Biochemist: The target is a DUF2158 domain-containing protein from Bradyrhizobium.

Target sequence: MDLKAGDVVMLKSGGQPLTVAEVKDNEVLCLWMGMEGELFRQTLPLAVLVQVEEDDEDDEDEDDDEE

Starting minibinder: NNVDDDDDDDEVKIKRKIIILRNKLYTLILYIKEAVNDKDKVNLRKMSLKELEDLVENLEKKADDDEKIFVKIAKKAIKKIEKLIKKLQ

Predicted starting complex, target first:
Amino acid sequence: MDLKAGDVVMLKSGGQPLTVAEVKDNEVLCLWMGMEGELFRQTLPLAVLVQVEEDDEDDEDEDDDEE
Amino acid sequence: NNVDDDDDDDEVKIKRKIIILRNKLYTLILYIKEAVNDKDKVNLRKMSLKELEDLVENLEKKADDDEKIFVKIAKKAIKKIEKLIKKLQ
Repeated sequence: MDLKAGDVVMLKSGGQPLTVAEVKDNEVLCLWMGMEGELFRQTLPLAVLVQVEEDDEDDEDEDDDEE
Repeated sequence: NNVDDDDDDDEVKIKRKIIILRNKLYTLILYIKEAVNDKDKVNLRKMSLKELEDLVENLEKKADDDEKIFVKIAKKAIKKIEKLIKKLQ
């Protein structure tokens, strides 16, 4: 499972979706918004996360952002 | 009548994707606001998609290179939400 900034994950135990901000080694900085609109963050081990499938074949729409 | 699960699954699936993407968008906006020291209080859940788009564009004007990747991700999320809303018609 390869994660990058902007990916959506959740704990294998369940809960709300989290947004990946940074991946470093085997740790993932995860972000979410609280009930009162506050930003929370937590670094979590990669092993406890699963990627939320964004179910889209539009991955073929590539940006021409390099070169 | 317990046969209606199939007919509603596509609409429910699309609505679920929109919820996930809106929450992702809210979280990205908060992260960018923190990074550019924007302390304006906003109720993101009450904002329309157009208002969220305008907010992201305003934050982009304050963003440095470090924040621009998250601005790009936020803009892509907005476009994907628009596409999904059109599918609901």

Structural biologist: Every structure and binding outcome here comes from computation rather than measurement.

Biochemist: What happens when the binder's Lys13 goes to Arg and Tyr26 to Val?

Structural biologist: The pair is predicted to be tolerated, with no gain, so the starting design remains the template, our best so far. Val26, in the first helix, rests against target Met33 as the tyrosine does, suggesting that this contact needs no ring. Arg13 only grazes target Asp56.

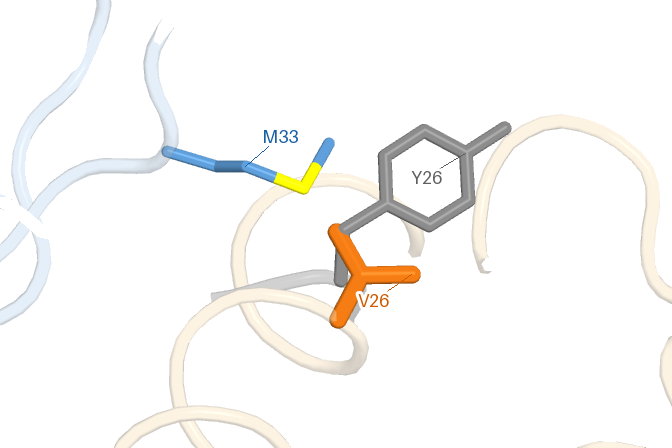
Tyr26 to Val beside target Met33, with the old side chain gray, the new one orange and the target blue. The close-ups each come from a single predicted structure, whose polar contacts are dashed; the text counts only contacts that most of the models share.

Biochemist: What about Leu30 to Phe with Phe70 to Tyr?

Structural biologist: That variant underperforms in silico. In the first helix, Phe30 keeps leucine's contacts with target Met33 and Leu39 and also reaches Gly37. In the third, Tyr70 stays against target Ala21 and hydrogen-bonds to its backbone. The binder shifts, and its Thr27 gains a hydrogen bond to target Thr19, so extra contacts need not mean a better design.

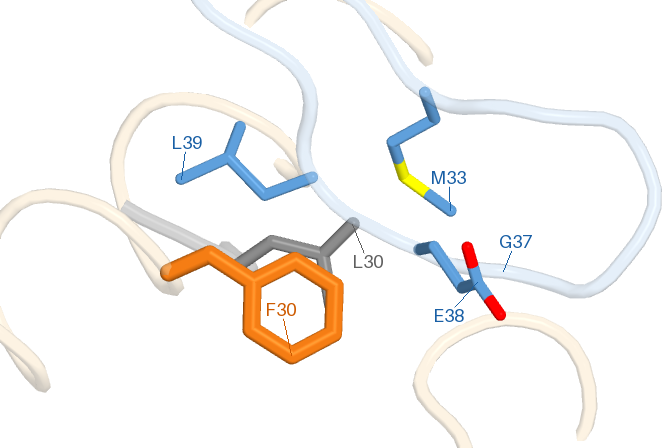
Leu30 to Phe, with target Met33, Gly37, Glu38 and Leu39.

Biochemist: And Tyr26 to Gln with Glu34 to Gln?

Structural biologist: The modelled interaction is about the same, so the template stays. Gln26 still meets target Met33. Glu34's salt bridge to target Arg41 becomes a hydrogen bond, which suggests a neutral polar partner can serve there.

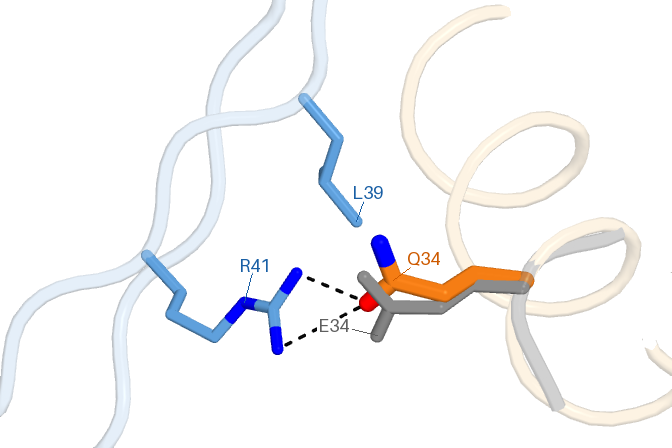
Glu34 to Gln, with target Leu39 and Arg41.

Biochemist: How do Tyr31 to Ala and Arg45 to Leu fare?

Structural biologist: They are predicted to be severely damaging. In the template, Tyr31 covers target Ala21, Leu31 and Leu39, while the loop residue Arg45 lies against target Met33 and hydrogen-bonds to the backbone of Gly34 and Met35. Alanine lacks the ring's bulk and leucine's side chain cannot hydrogen-bond, so either loss could matter, but the variant cannot be placed reliably.

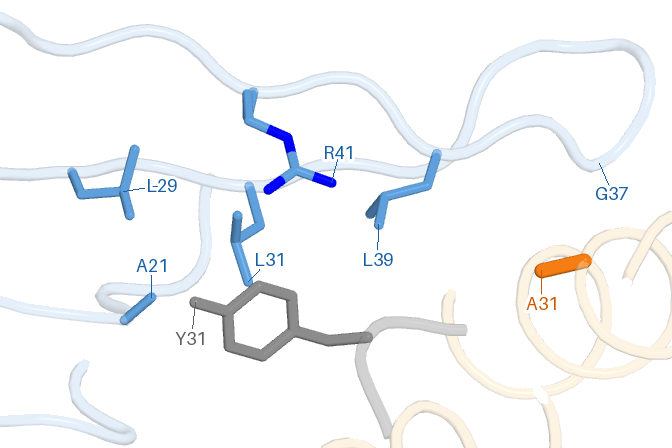
Tyr31 to Ala, laid onto the template's pose, with target Ala21, Leu31, Leu39 and neighbours.

Biochemist: Suppose Phe70 goes to Glu and Lys76 to Val?

Structural biologist: That is expected to hurt. Glu70 loses the ring's contact with target Ala21, plausibly because a carboxylate suits that nonpolar spot poorly. Position 76, also in the third helix, has no stable partner either way.

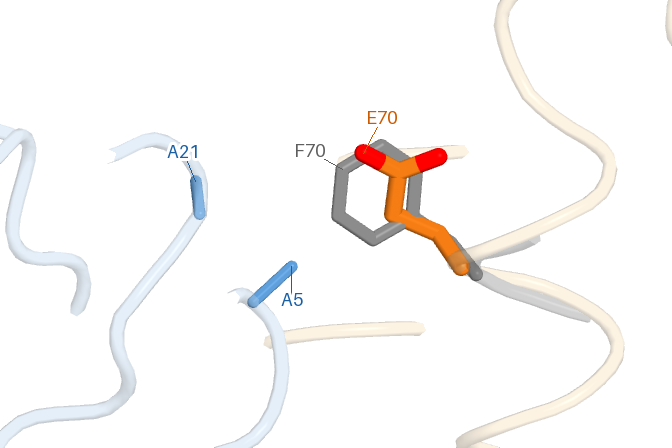
Phe70 to Glu, with target Ala5 and Ala21.

Biochemist: What of Glu11 to Arg with Lys80 to His?

Structural biologist: The modelled interaction gets stronger, and this variant becomes the template. Neither position 11 in the first helix nor 80 in the third holds a lasting target contact before or after, so the contacts don't explain the gain.

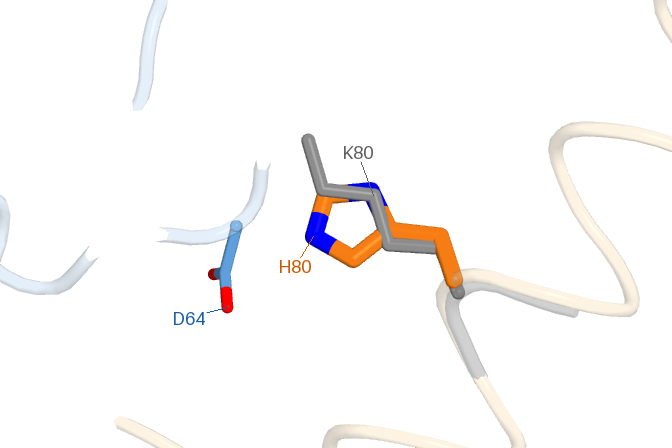
Lys80 to His, with target Asp64 and the old binder laid onto the new pose.

Biochemist: And Arg16 to Asp with Leu30 to Phe?

Structural biologist: This variant underperforms the new template badly in silico. Position 16 has no stable contact in either form. Phe30 again adds target Gly37 to Met33 and Leu39, and again the binder moves. The ring may be too bulky, though the charge reversal could contribute.

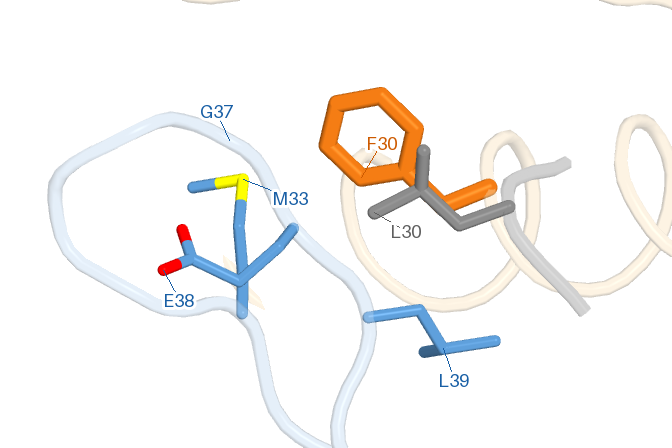
Leu30 to Phe beside target Met33, Gly37, Glu38 and Leu39.

Biochemist: What do Lys24 to Ile and Leu30 to Tyr do?

Structural biologist: They are expected to hurt greatly. The template's Lys24, in the first helix, lies along target Gly6 and Val8 and donates a hydrogen bond to the Gly6 backbone. An isoleucine side chain cannot make that bond, and tyrosine may crowd position 30. With no trustworthy pose for the variant, both explanations remain inferences.

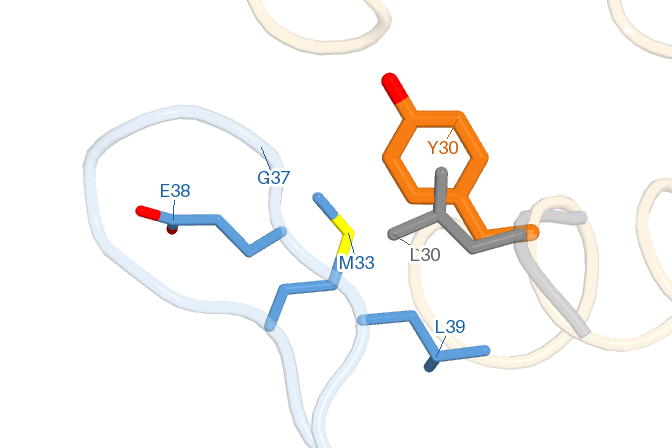
Leu30 to Tyr, with target Met33, Gly37, Glu38 and Leu39.

Biochemist: How about Asp10 to Glu and Lys33 to Met?

Structural biologist: They are predicted to be tolerated, and are not carried forward. Neither of these first-helix positions engages the target consistently, before or after.

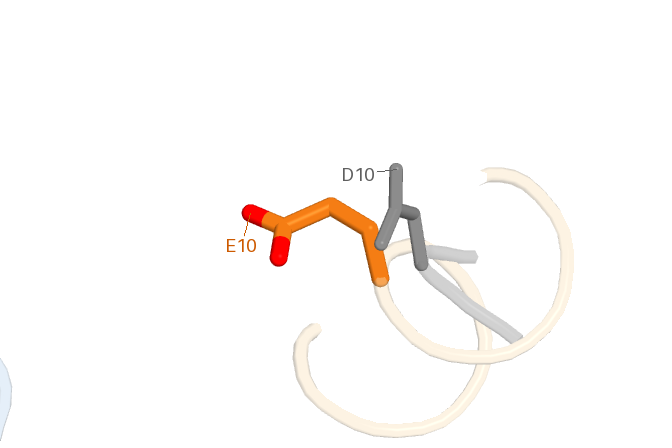
Asp10 to Glu, with the old binder laid onto the new pose and no target residue near enough to draw.

Biochemist: And Asp10 to Ser with Leu30 to Phe?

Structural biologist: The modelled interaction gets much weaker. Position 10 stays unengaged and Phe30 keeps target Met33 and Leu39, but binder Arg45 loses its hold on target Met33 and the Gly34 and Met35 backbone. Since positions 30 and 45 share Met33, the larger ring may disturb the arginine's seat.

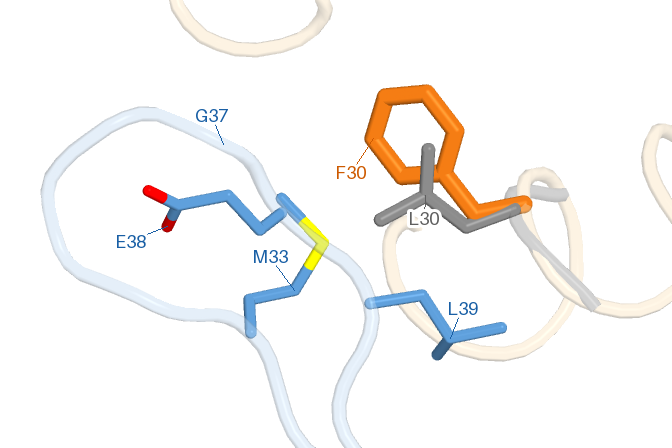
Leu30 to Phe among target Met33, Gly37, Glu38 and Leu39.

Biochemist: What follows from Asp8 to Ala with Lys13 to Arg?

Structural biologist: The variant matches the template in silico, and the template stands. Arg13 forms a salt bridge with target Asp55 that the lysine lacks, without evident benefit. Position 8 has no regular partner as either residue.

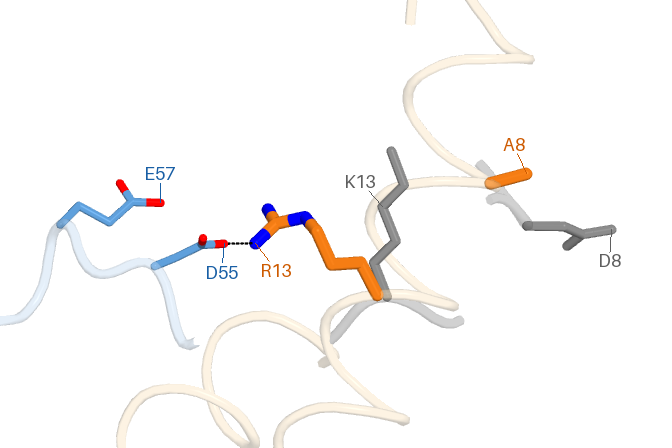
Lys13 to Arg and Asp8 to Ala, with target Asp55 and Glu57 and the old binder laid onto the new pose.

Biochemist: And Lys13 to Ile with Phe70 to Val?

Structural biologist: That pair is predicted to be damaging. Position 13 makes no firm contact either way, while Val70 loses target Ala21. Valine is nonpolar but short, so reach probably matters here too. New salt bridges from binder Lys17 and Lys76 to target Asp56 and Glu57, respectively, don't rescue the variant.

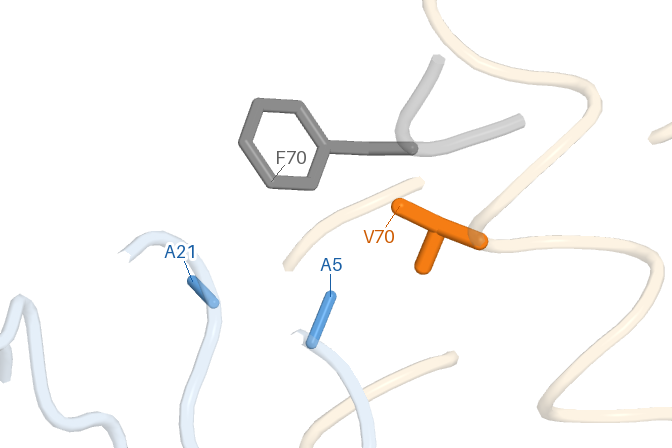
Phe70 to Val, with target Ala5 and Ala21.

Biochemist: What about Lys17 to Gly with Lys87 to Arg?

Structural biologist: They are expected to make little difference, so neither is kept. Gly17, in the first helix, gives up lysine's faint contact with target Glu54 and Asp56. Arg87, in the third, gains a salt bridge to target Asp55, and binder Lys24 gains one to target Glu54.

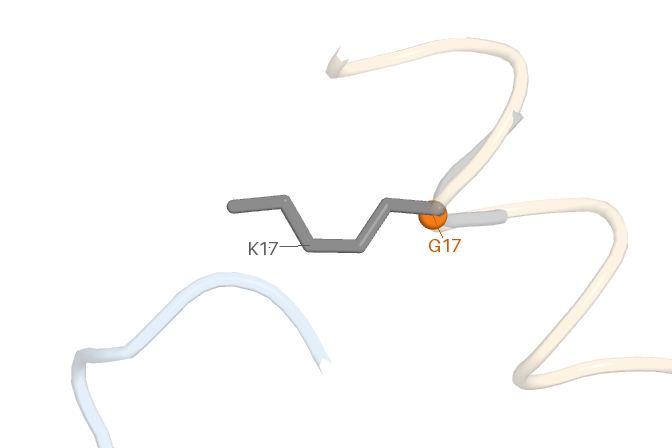
Lys17 to Gly, with the old binder laid onto the new pose and no target residue close enough to show.

Biochemist: Suppose Lys13 goes to Arg and Lys79 to Arg?

Structural biologist: The modelled interaction holds level, leaving the template in place. Both replacements preserve the positive charge. The pose moves, but Arg13 finds no stable partner this time, and Arg79 in the third helix merely brushes target Glu62.

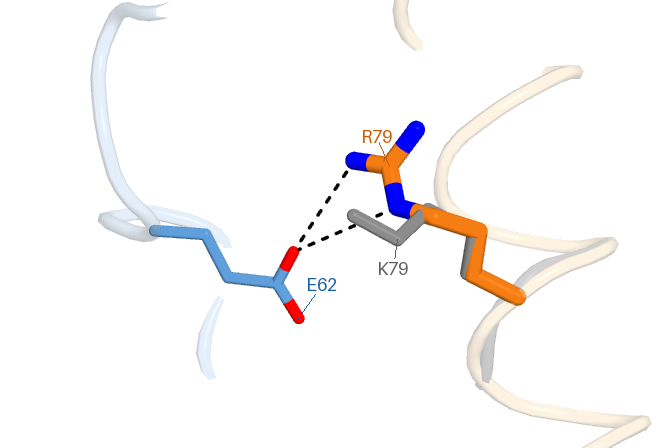
Lys79 to Arg, with target Glu62 and the old binder laid onto the new pose.

Biochemist: How do Tyr26 to Phe and Ile73 to Leu compare?

Structural biologist: They are predicted to be tolerated, without displacing the template. Phe26 keeps target Met33 despite losing the hydroxyl, and Leu73 in the third helix covers target Ala5 and Gly6 as isoleucine does.

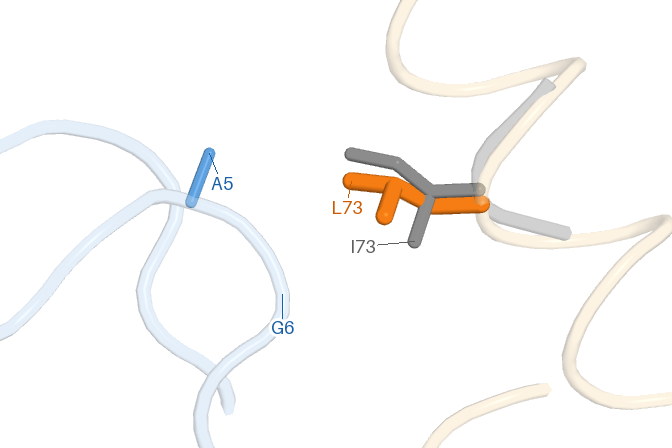
Ile73 to Leu, with target Ala5 and Gly6 and the old binder laid onto the new pose.

Biochemist: And Asp4 to Ser with Lys17 to Leu?

Structural biologist: The pair is predicted to be advantageous, giving a new template. Where Lys17 only skims target Glu54 and Asp56, Leu17 settles against them, perhaps along their nonpolar carbons. Binder Lys24 gains a salt bridge to target Glu54, while binder Thr27 and His80 pick up packing against target Thr19 and Asp55, respectively. Loop position 4 has no persistent contact, but shedding a negative charge could help against so acidic a target, so neither replacement gets sole credit.

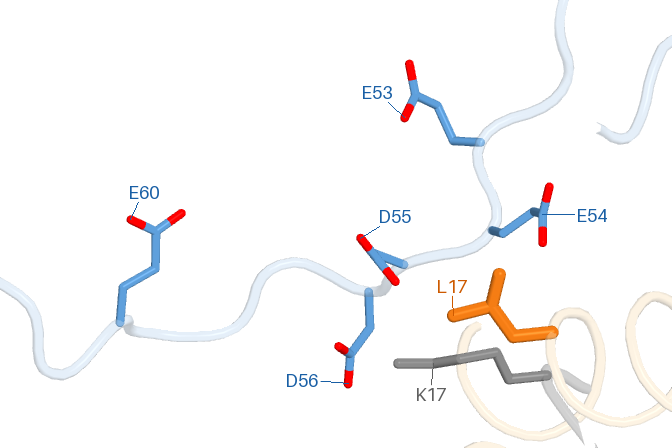
Lys17 to Leu, with target Glu53, Glu54, Asp55, Asp56 and Glu60.

Biochemist: What about Leu17 to Ile with His80 to Leu?

Structural biologist: It performs on a par with the template in silico and is not adopted. Ile17 keeps target Glu54 and trades Asp56 for Asp55, which Leu80 touches just as histidine does. Binder Thr27 loses its packing against target Thr19.

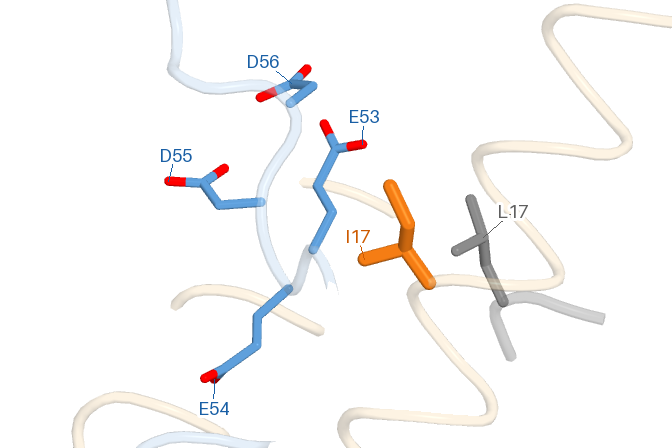
Leu17 to Ile, with target Glu53, Glu54, Asp55 and Asp56.

Biochemist: Which design is best overall?

Structural biologist: The one carrying Asp4 to Ser, Glu11 to Arg, Lys17 to Leu and Lys80 to His. It outperforms the start in silico, and its interface is predicted with confidence.

Its sequence: NNVSDDDDDDRVKIKRLIIILRNKLYTLILYIKEAVNDKDKVNLRKMSLKELEDLVENLEKKADDDEKIFVKIAKKAIKHIEKLIKKLQ

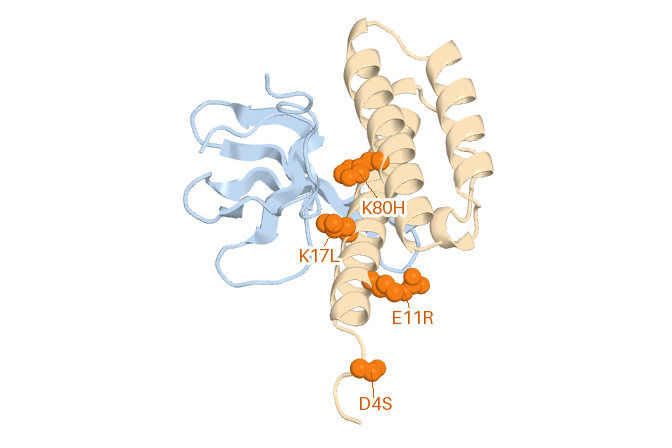
The final complex, with the target pale blue, the binder pale orange and side chains that differ from the start as orange spheres.

Biochemist: So what does this target want from a binder?

Structural biologist: The predictions favor a largely nonpolar helix face across the target's strands. That means leucine at 30 against target Met33 and Leu39, and tyrosine at 31 over target Ala21, Leu31 and Leu39. Binder Ile20, Thr27 and Leu28 extend this face over target Val8, Thr19 and Trp32, though no variant tests them. The third helix adds Phe70 on target Ala21, and isoleucine or leucine at 73 on target Ala5 and Gly6.

Around that core, they favor keeping binder Lys24 and Arg45 for hydrogen bonds to the target's backbone, and glutamate or glutamine at 34 for target Arg41. Position 26 accepts aromatic, branched or polar side chains. Beside the target's acidic tail, leucine or isoleucine fits at 17 and histidine or leucine at 80, while extra salt bridges to the tail bring no dependable gain.

They disfavor aromatic rings at 30, short or acidic side chains at 70, and giving up Lys24 or the Tyr31 and Arg45 pair. Each warning rests on paired replacements, with the most consistent evidence at position 30, where every variant carrying a ring underperforms in silico.